Mutating a minibinder against a Rhodobacterales protein

A lone phenylalanine sits among the lysines and arginines of this site on the target, a putative ATP-dependent zinc protease domain-containing protein from Rhodobacterales. All structures here are modelled, and all effects on binding are predicted from them rather than measured.

Target sequence: MKNNPQPLSQSLCVIGWHECISLPELGLNEFAVKVDTGAKTTALHADDITVFHKDDVKWVRFRSPDVPGSSQRMCEFPVFTKRDITNTSGQPETRIVIRTPMVLAGRKWKIDISLTDRGTMRFPLILGRRALRNRNIVVHPGQSYLVSAKPSFEGSKP

Starting binder, 88 residues: QNPLLSSSYVIKKDDDGDIYIYAALYVNGIQVLDFDFDPEDENINQVTLSDEDIEGLSKKDKKEMKKVFKKLLKIVKKIIKILKKLLQ

Backbone model:
């Protein structure tokens, strides 16, 4: 077990408080997200969230958000975990969490995403701080799209 | 061409005081993947290493890296079990 800090293998990366990311396993390509370091766990809007069992393994089925340049699809993932998350009204809520690759700034790594039915939202995904830790990433609170192309439209299509 | 395939892990504490495990996989000493695990995680056994995760390795080396990853997960599970007892 290594207890000493390792030399940084990644250069400092400054991202904006809005950026585009991809979630390839959900068919979501370069869509706008809000980066929110006040949130621990990343949250994704999903419709028709249903838990089921497949060969004695718990799975979740949901419909992905409708974002520009990507078609909505029914997604199925193994449930990675459940987390109690304080919603925007201040109430606790148990959410299903999946683990899936994210692409941001040309880098790809797996993140944990909690699923919630948020209705129509300006940003279908709120990128939380646990998705960013250990990657030498800093969030600029006043700049957007520092590491991605500015999209023509932010948010879910109506 | 027999690349060196290895893994590492470290127990970390974030600024919120939450203890977690940071783990990584390496090819020839270069980190190619990393993982976070928290004591509250329920289905660590379902974390798998897909062929896409290690694209660029031969079929033989992908099989070997999956063995390295399985050994890493066994260690992570043991650490999580200990951490759950210590942290309540």
């Amino acid at each position: 077990m290594k207890n000493n800090p390792q030399p940084l293998s990644q250069s400092l990366c400054v991202i904006g408080w809005h950026e585009c990311i991809s979630l390839p396993e959900l068919g979501l390509n370069e869509f706008a997200v809000k980066v929110d370091t006040g949130a621990k766990t990343t949250a994704l809007h999903a419709d028709d969230i249903t838990v089921f069992h497949k060969d004695d393994v718990k799975w979740v089925r949901f419909r992905s958000p409708d974002v520009p340049g990507s078609s909505q699809r029914m997604c199925e993932f193994p449930v990675f975990t459940k987390r109690d998350i304080t919603n925007t009204s201040g109430q606790p809520e148990t959410r299903i969490v999946i683990r899936t690759p994210m692409v941001l700034a040309g880098r790809k790594w797996k993140i944990d995403i909690s699923l919630t039915d948020r209705g129509t939202m300006r940003f279908p995904l709120i990128l939380g701080r646990r998705a960013l830790r250990n990657r030498n990433i800093v969030v600029h609170p006043g700049q957007s799209y520092l590491v991605s192309a500015k999209p023509s439209f932010e948010g879910s299509k109506p | 061409q027999n690349p060196l395939l290895s893994s590492s892990y470290v127990i970390k504490k974030d600024d919120d005081g939450d203890i977690y495990i940071y783990a990584a996989l390496y090819v020839n000493g270069i980190q190619v993947l990393d993982f976070d695990f928290d004591p509250e995680d329920e289905n660590i056994n379902q974390v798998t290493l897909s062929d896409e995760d290690i694209e660029g390795l031969s079929k033989k080396d992908k099989k070997e890296m999956k063995k390295v990853f399985k050994k890493l997960l066994k260690i992570v599970k043991k650490i999580i079990k200990i951490l759950k007892k210590l942290l309540q």

Each candidate mutates the current lead, the best binder so far. Contact partners always belong to the target.

What does S8->F do in the binder's first strand? The predicted effect is neutral, so the starting design stays. Serine has no stable partner, and phenylalanine only grazes target Q6.

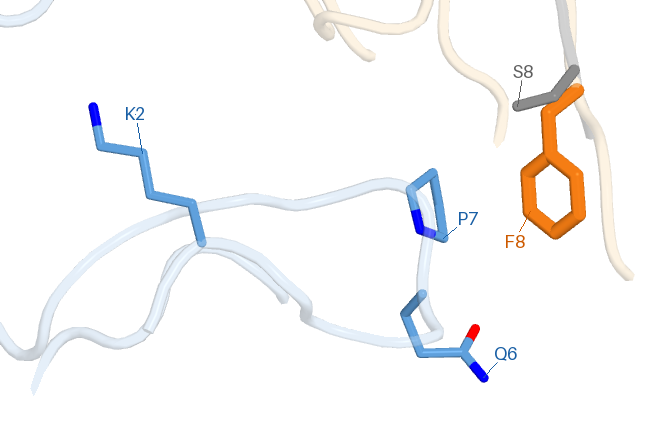
S8->F near target K2, Q6 and P7, with the old side chain gray, the new one orange and target residues blue. Only one of the repeated predictions is pictured each time, with dashes for its possible hydrogen bonds; only those that persist from model to model count as bonds in the text.

How does I30->E fare in the third strand? Its predicted effect is positive, making it the current lead. Isoleucine has no lasting contact, whereas glutamate rests against target P7, which may explain the gain. Elsewhere, binder I44 meets F80 and binder D53 loses its salt bridge to K110.

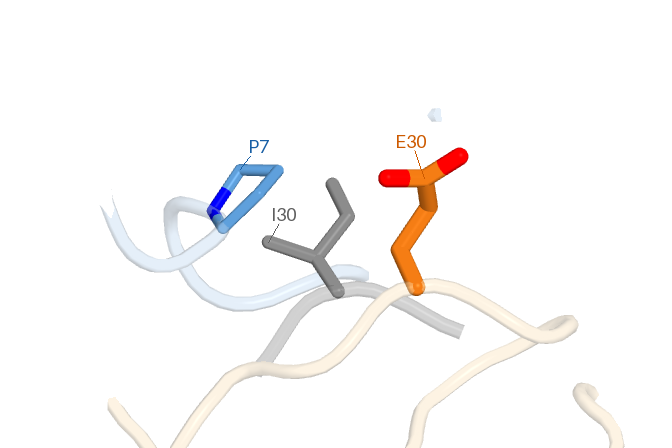
I30->E beside target P7.

What follows from the loop mutation D38->P? The predicted effect is strongly negative. Aspartate forms salt bridges with target R83, R130 and R133, while proline lies against F80. The binder shifts, and its N43 lets go of F80. Both lost charge and a constrained backbone may contribute.

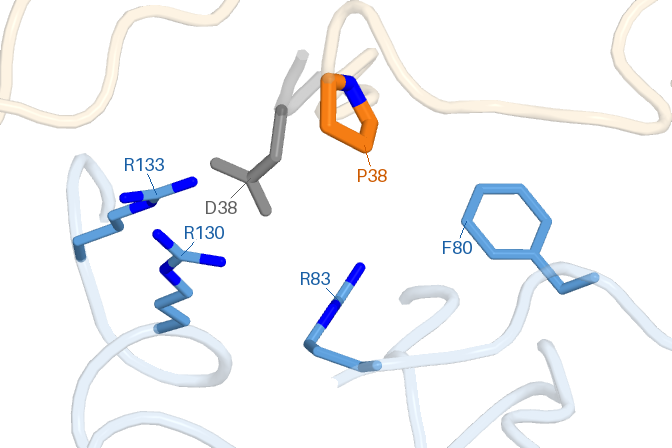
D38->P with target F80, R83, R130 and R133.

What if E30->D, E52->W and E55->Y come together? A large negative effect is predicted. The shorter D30 hardly reaches target P7. W52 trades a salt bridge to K108 for a backbone hydrogen bond and contact with P24, while Y55 brushes K108 instead of N4 and P5. No single cause is isolated.

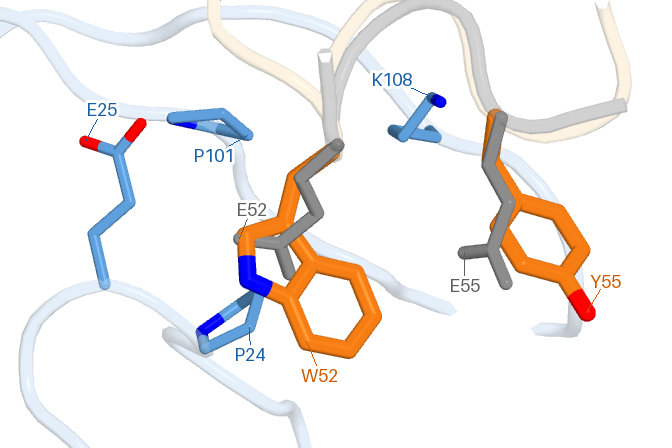
E52->W and E55->Y near target P24 and K108, with the old binder laid onto the new pose.

Does lengthening an acid with D38->E matter? The predicted effect is positive, and this candidate becomes the current lead. Glutamate keeps the bridges to target R130 and R133, gives up R83 and no longer sits near D112. Relief from repulsion between the acids is a plausible reason.

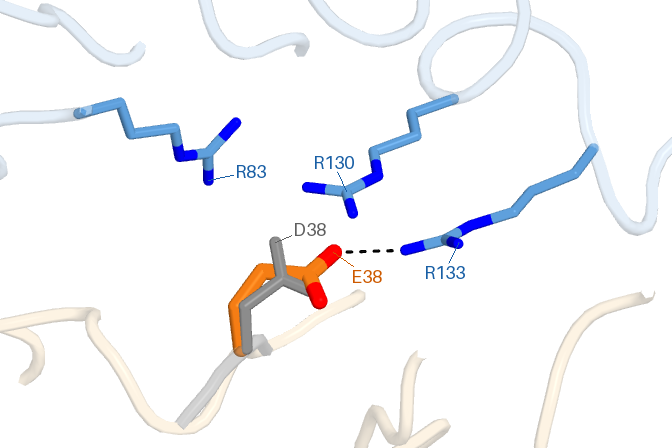
D38->E among target R83, R130 and R133.

How do Y20->K, E30->Q and L57->I fare? Their predicted effect is sharply negative. Tyrosine lies against target R133 and hydrogen-bonds to N134, whereas lysine brings a like charge near R130. Q30 loses P7, I57 loses N3 and P5, and the binder moves. Repulsion and lost packing may both count.

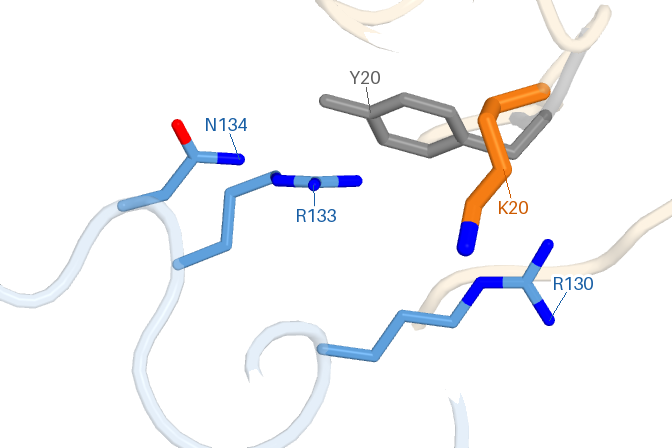
Y20->K with target R130, R133 and N134.

What about Q31->P, E38->D and E55->K? The prediction is a large negative effect. Proline still touches target L8 but, lacking an amide hydrogen, loses the backbone hydrogen bond to it. D38 returns near D112, undoing the earlier mutation, and K55 loses faint contact with N4 and P5.

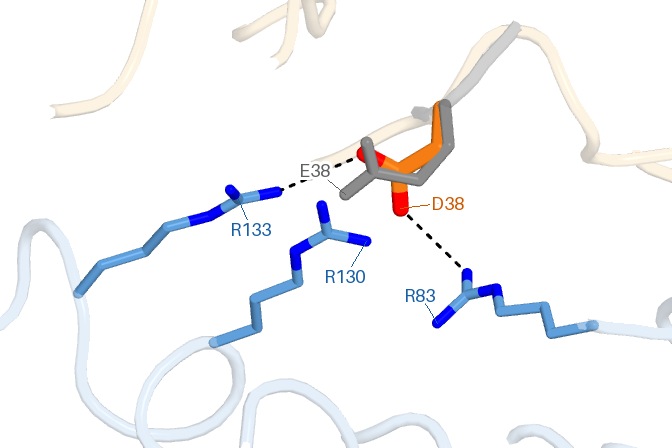
E38->D among target R83, R130 and R133.

What happens with D14->N, D34->A and D41->A? The predicted effect is strongly negative. The original aspartates pair with target R133, R135 and R83, respectively, and neutral replacements cannot form such salt bridges. This candidate cannot be placed reliably, so its new contacts are unknown.

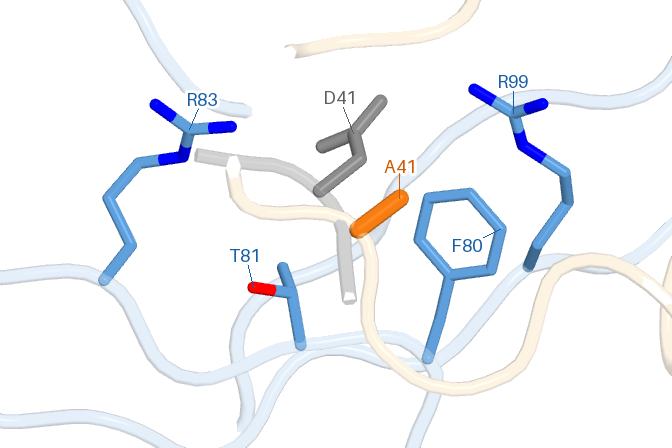
D41->A near target F80, T81, R83 and R99.

How does a candidate with D34->E, E42->D and T48->F compare? Its predicted effect is heavily negative. In the current lead, D34 contacts target L8 and R135, while E42 and T48 make backbone hydrogen bonds to T81 and K110. The new placement is too uncertain for contacts to explain the result.

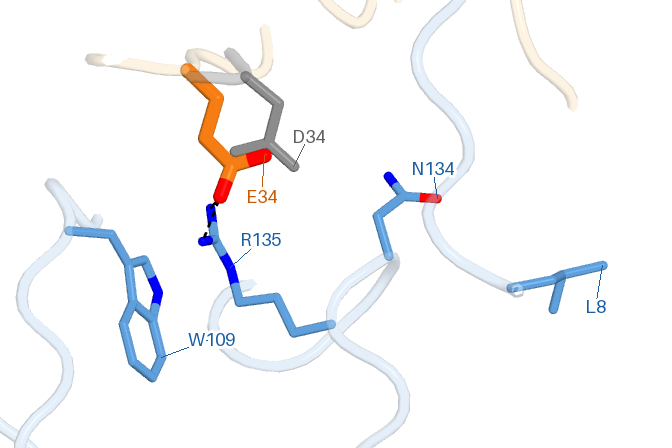
D34->E near target L8, W109, N134 and R135.

What comes of Q31->M, Q46->I and L73->K? A positive effect is predicted, and all three enter the current lead. M31 preserves the packing and backbone hydrogen bond with target L8. I46 gives up a hydrogen bond to V79 but touches F80 as well as P78. Helix position 73 has no stable partner either way, and binder N43 loses a hydrogen bond to F80. Added hydrophobic contact may help, though no mutation is tested alone.

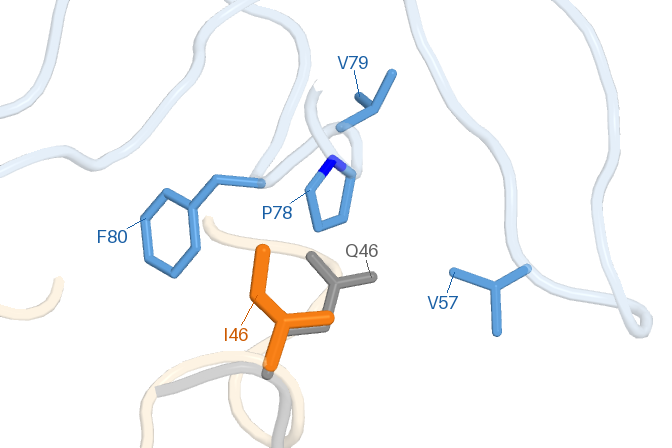
Q46->I with target V57, P78, V79 and F80.

What do the neighboring mutations D41->G, E42->Q and N43->F do? Their predicted effect is strongly negative. Glycine loses target F80 and the R83 salt bridge, and Q42 leaves T81 to skim F80. F43 touches F80 without asparagine's hydrogen bonds to the V79 and F80 backbone. The binder shifts, suggesting that this loop helps position it.

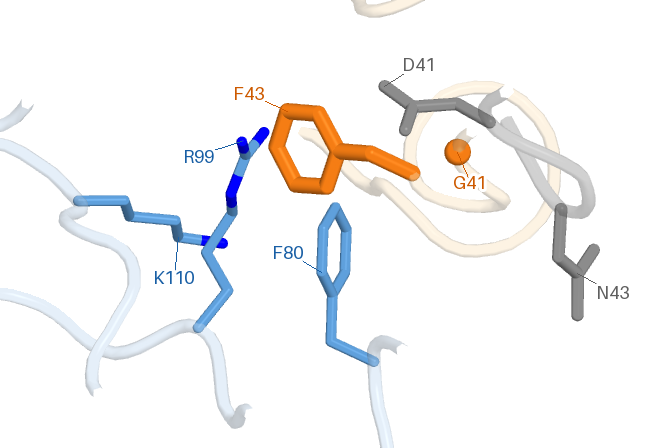
N43->F and D41->G near target F80, R99 and K110, with the old binder laid onto the new pose.

And Y22->S, E42->T and N43->I? The predicted effect is negative and large. Serine loses tyrosine's contact with target N134. T42 and I43 only brush the V79 to T81 stretch, without the earlier hydrogen bonds. Their branched side chains may suit this loop poorly.

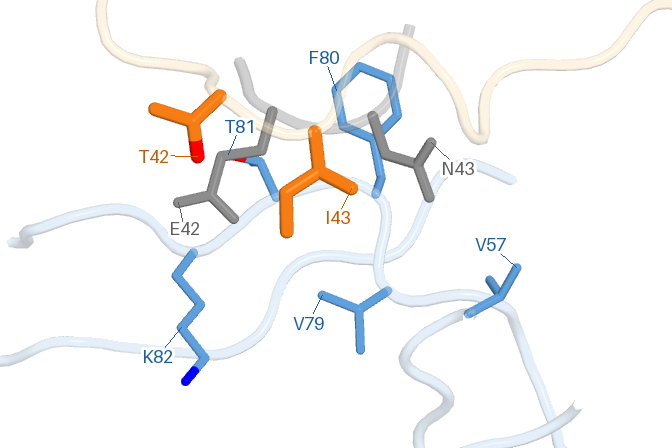
N43->I and E42->T beside target V79, F80 and T81.

What does D34->E do alone? It has a strongly negative predicted effect. The salt bridge to target R135 survives, but contact with L8 goes, and binder E42 stops resting on T81. This position seems to need aspartate's length as well as its charge.

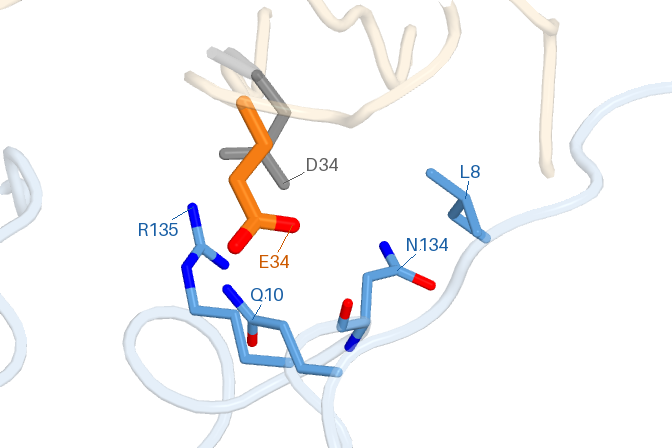
D34->E with target L8, Q10, N134 and R135.

How do L33->F, E38->I and E42->Y turn out? A large negative effect is predicted. F33 loses a faint contact with target L8, and Y42 touches T81 without the backbone hydrogen bond. I38 cannot pair with R130 and R133, a likely cost that echoes proline at this position.

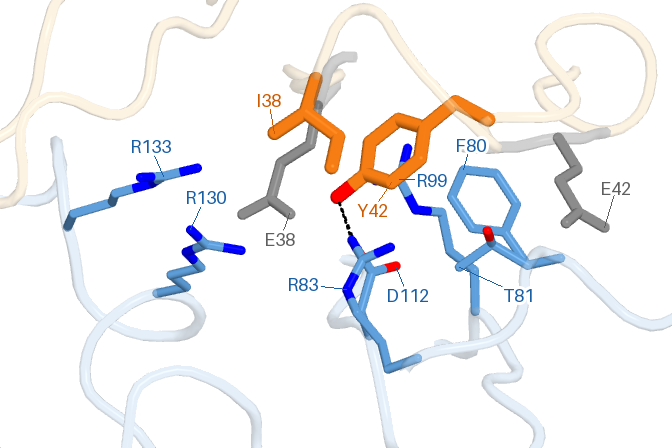
E42->Y and E38->I near target T81, R83, R130 and R133.

What results from V27->I, D41->Y and D53->Q? The predicted effect is sharply negative. I27 keeps target P5 but loses N4, and Q53 stays marginal. Y41 touches F80 and T81 and hydrogen-bonds to R99 and D112, yet forfeits the R83 salt bridge, for which those contacts may be poor compensation.

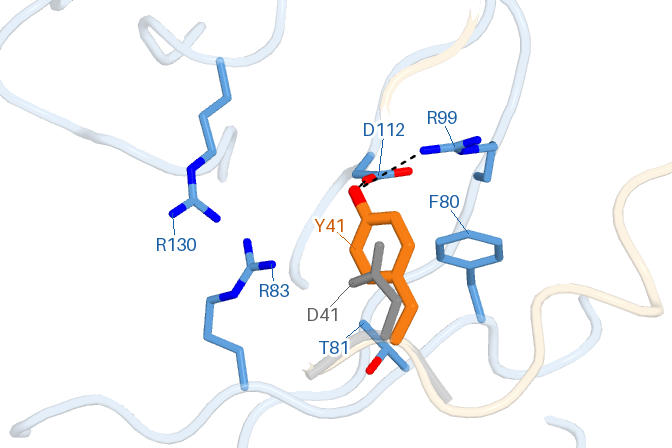
D41->Y among target F80, T81, R83, R99 and D112.

How does V32->E fare in the third strand? Its predicted effect is heavily negative. Valine sits against target P5, while glutamate finds no stable partner. The binder moves, and its V27 and E30 lose N4, P5 and P7. A nonpolar contact here probably helps hold the target's N-terminal segment.

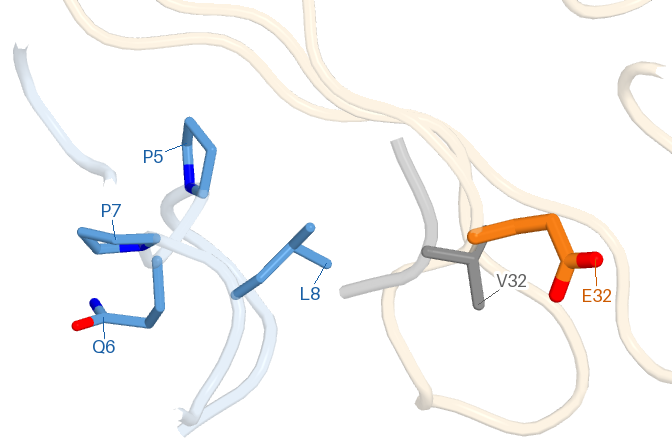
V32->E beside target P5, Q6, P7 and L8.

What does D41->E change? The predicted effect is strongly negative. Glutamate retains target F80 and R83, remains near D112 and adds a salt bridge to R99. However, binder E42 and N43 lose their packing against T81 and F80, so the longer side chain may disturb the loop.

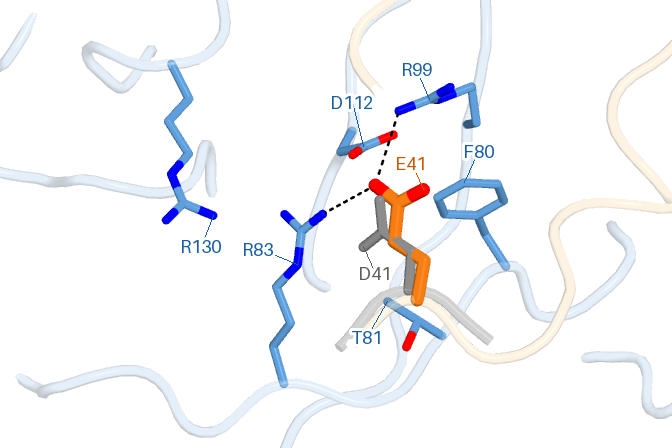
D41->E among target F80, T81, R83, R99 and D112.

The best design carries I30->E, Q31->M, D38->E, Q46->I and L73->K. Against the start, their predicted effect is strongly positive, and the interface is modelled with confidence.

Final binder: QNPLLSSSYVIKKDDDGDIYIYAALYVNGEMVLDFDFEPEDENINIVTLSDEDIEGLSKKDKKEMKKVFKKLKKIVKKIIKILKKLLQ

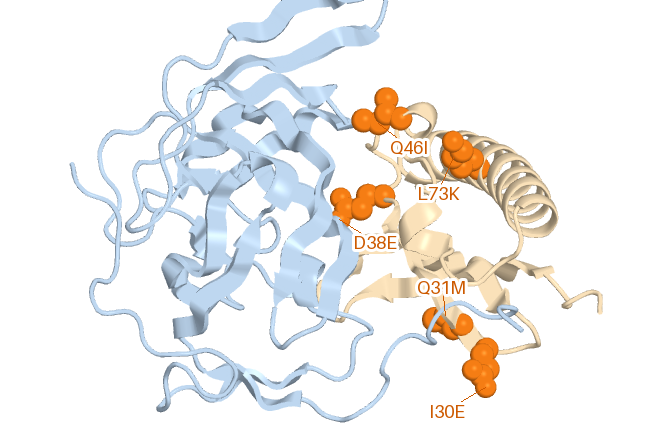
The final complex, with the target pale blue, the binder pale orange and side chains that differ from the start as orange spheres.

The predictions favor a binder that meets this basic site with acids of particular lengths: glutamate at 38 for target R130 and R133, and aspartate at 34 and 41 for R135 and R83. Around target F80 and T81, they favor the hydrogen bonds of binder E42 and N43 alongside nonpolar I44, I46 and V47. Along the target's N-terminal segment, they favor valine at 32, glutamate at 30 and a residue at 31 whose backbone can bond to L8. Binder Y20 and Y22 appear worth keeping against target N134, though they are only changed in combinations.

The same predictions argue against proline at 31 or 38, an acid at 32, a positive charge facing target R130, and removing the paired acids or remodelling binder positions 41 to 43, even when a mutation adds a contact of its own.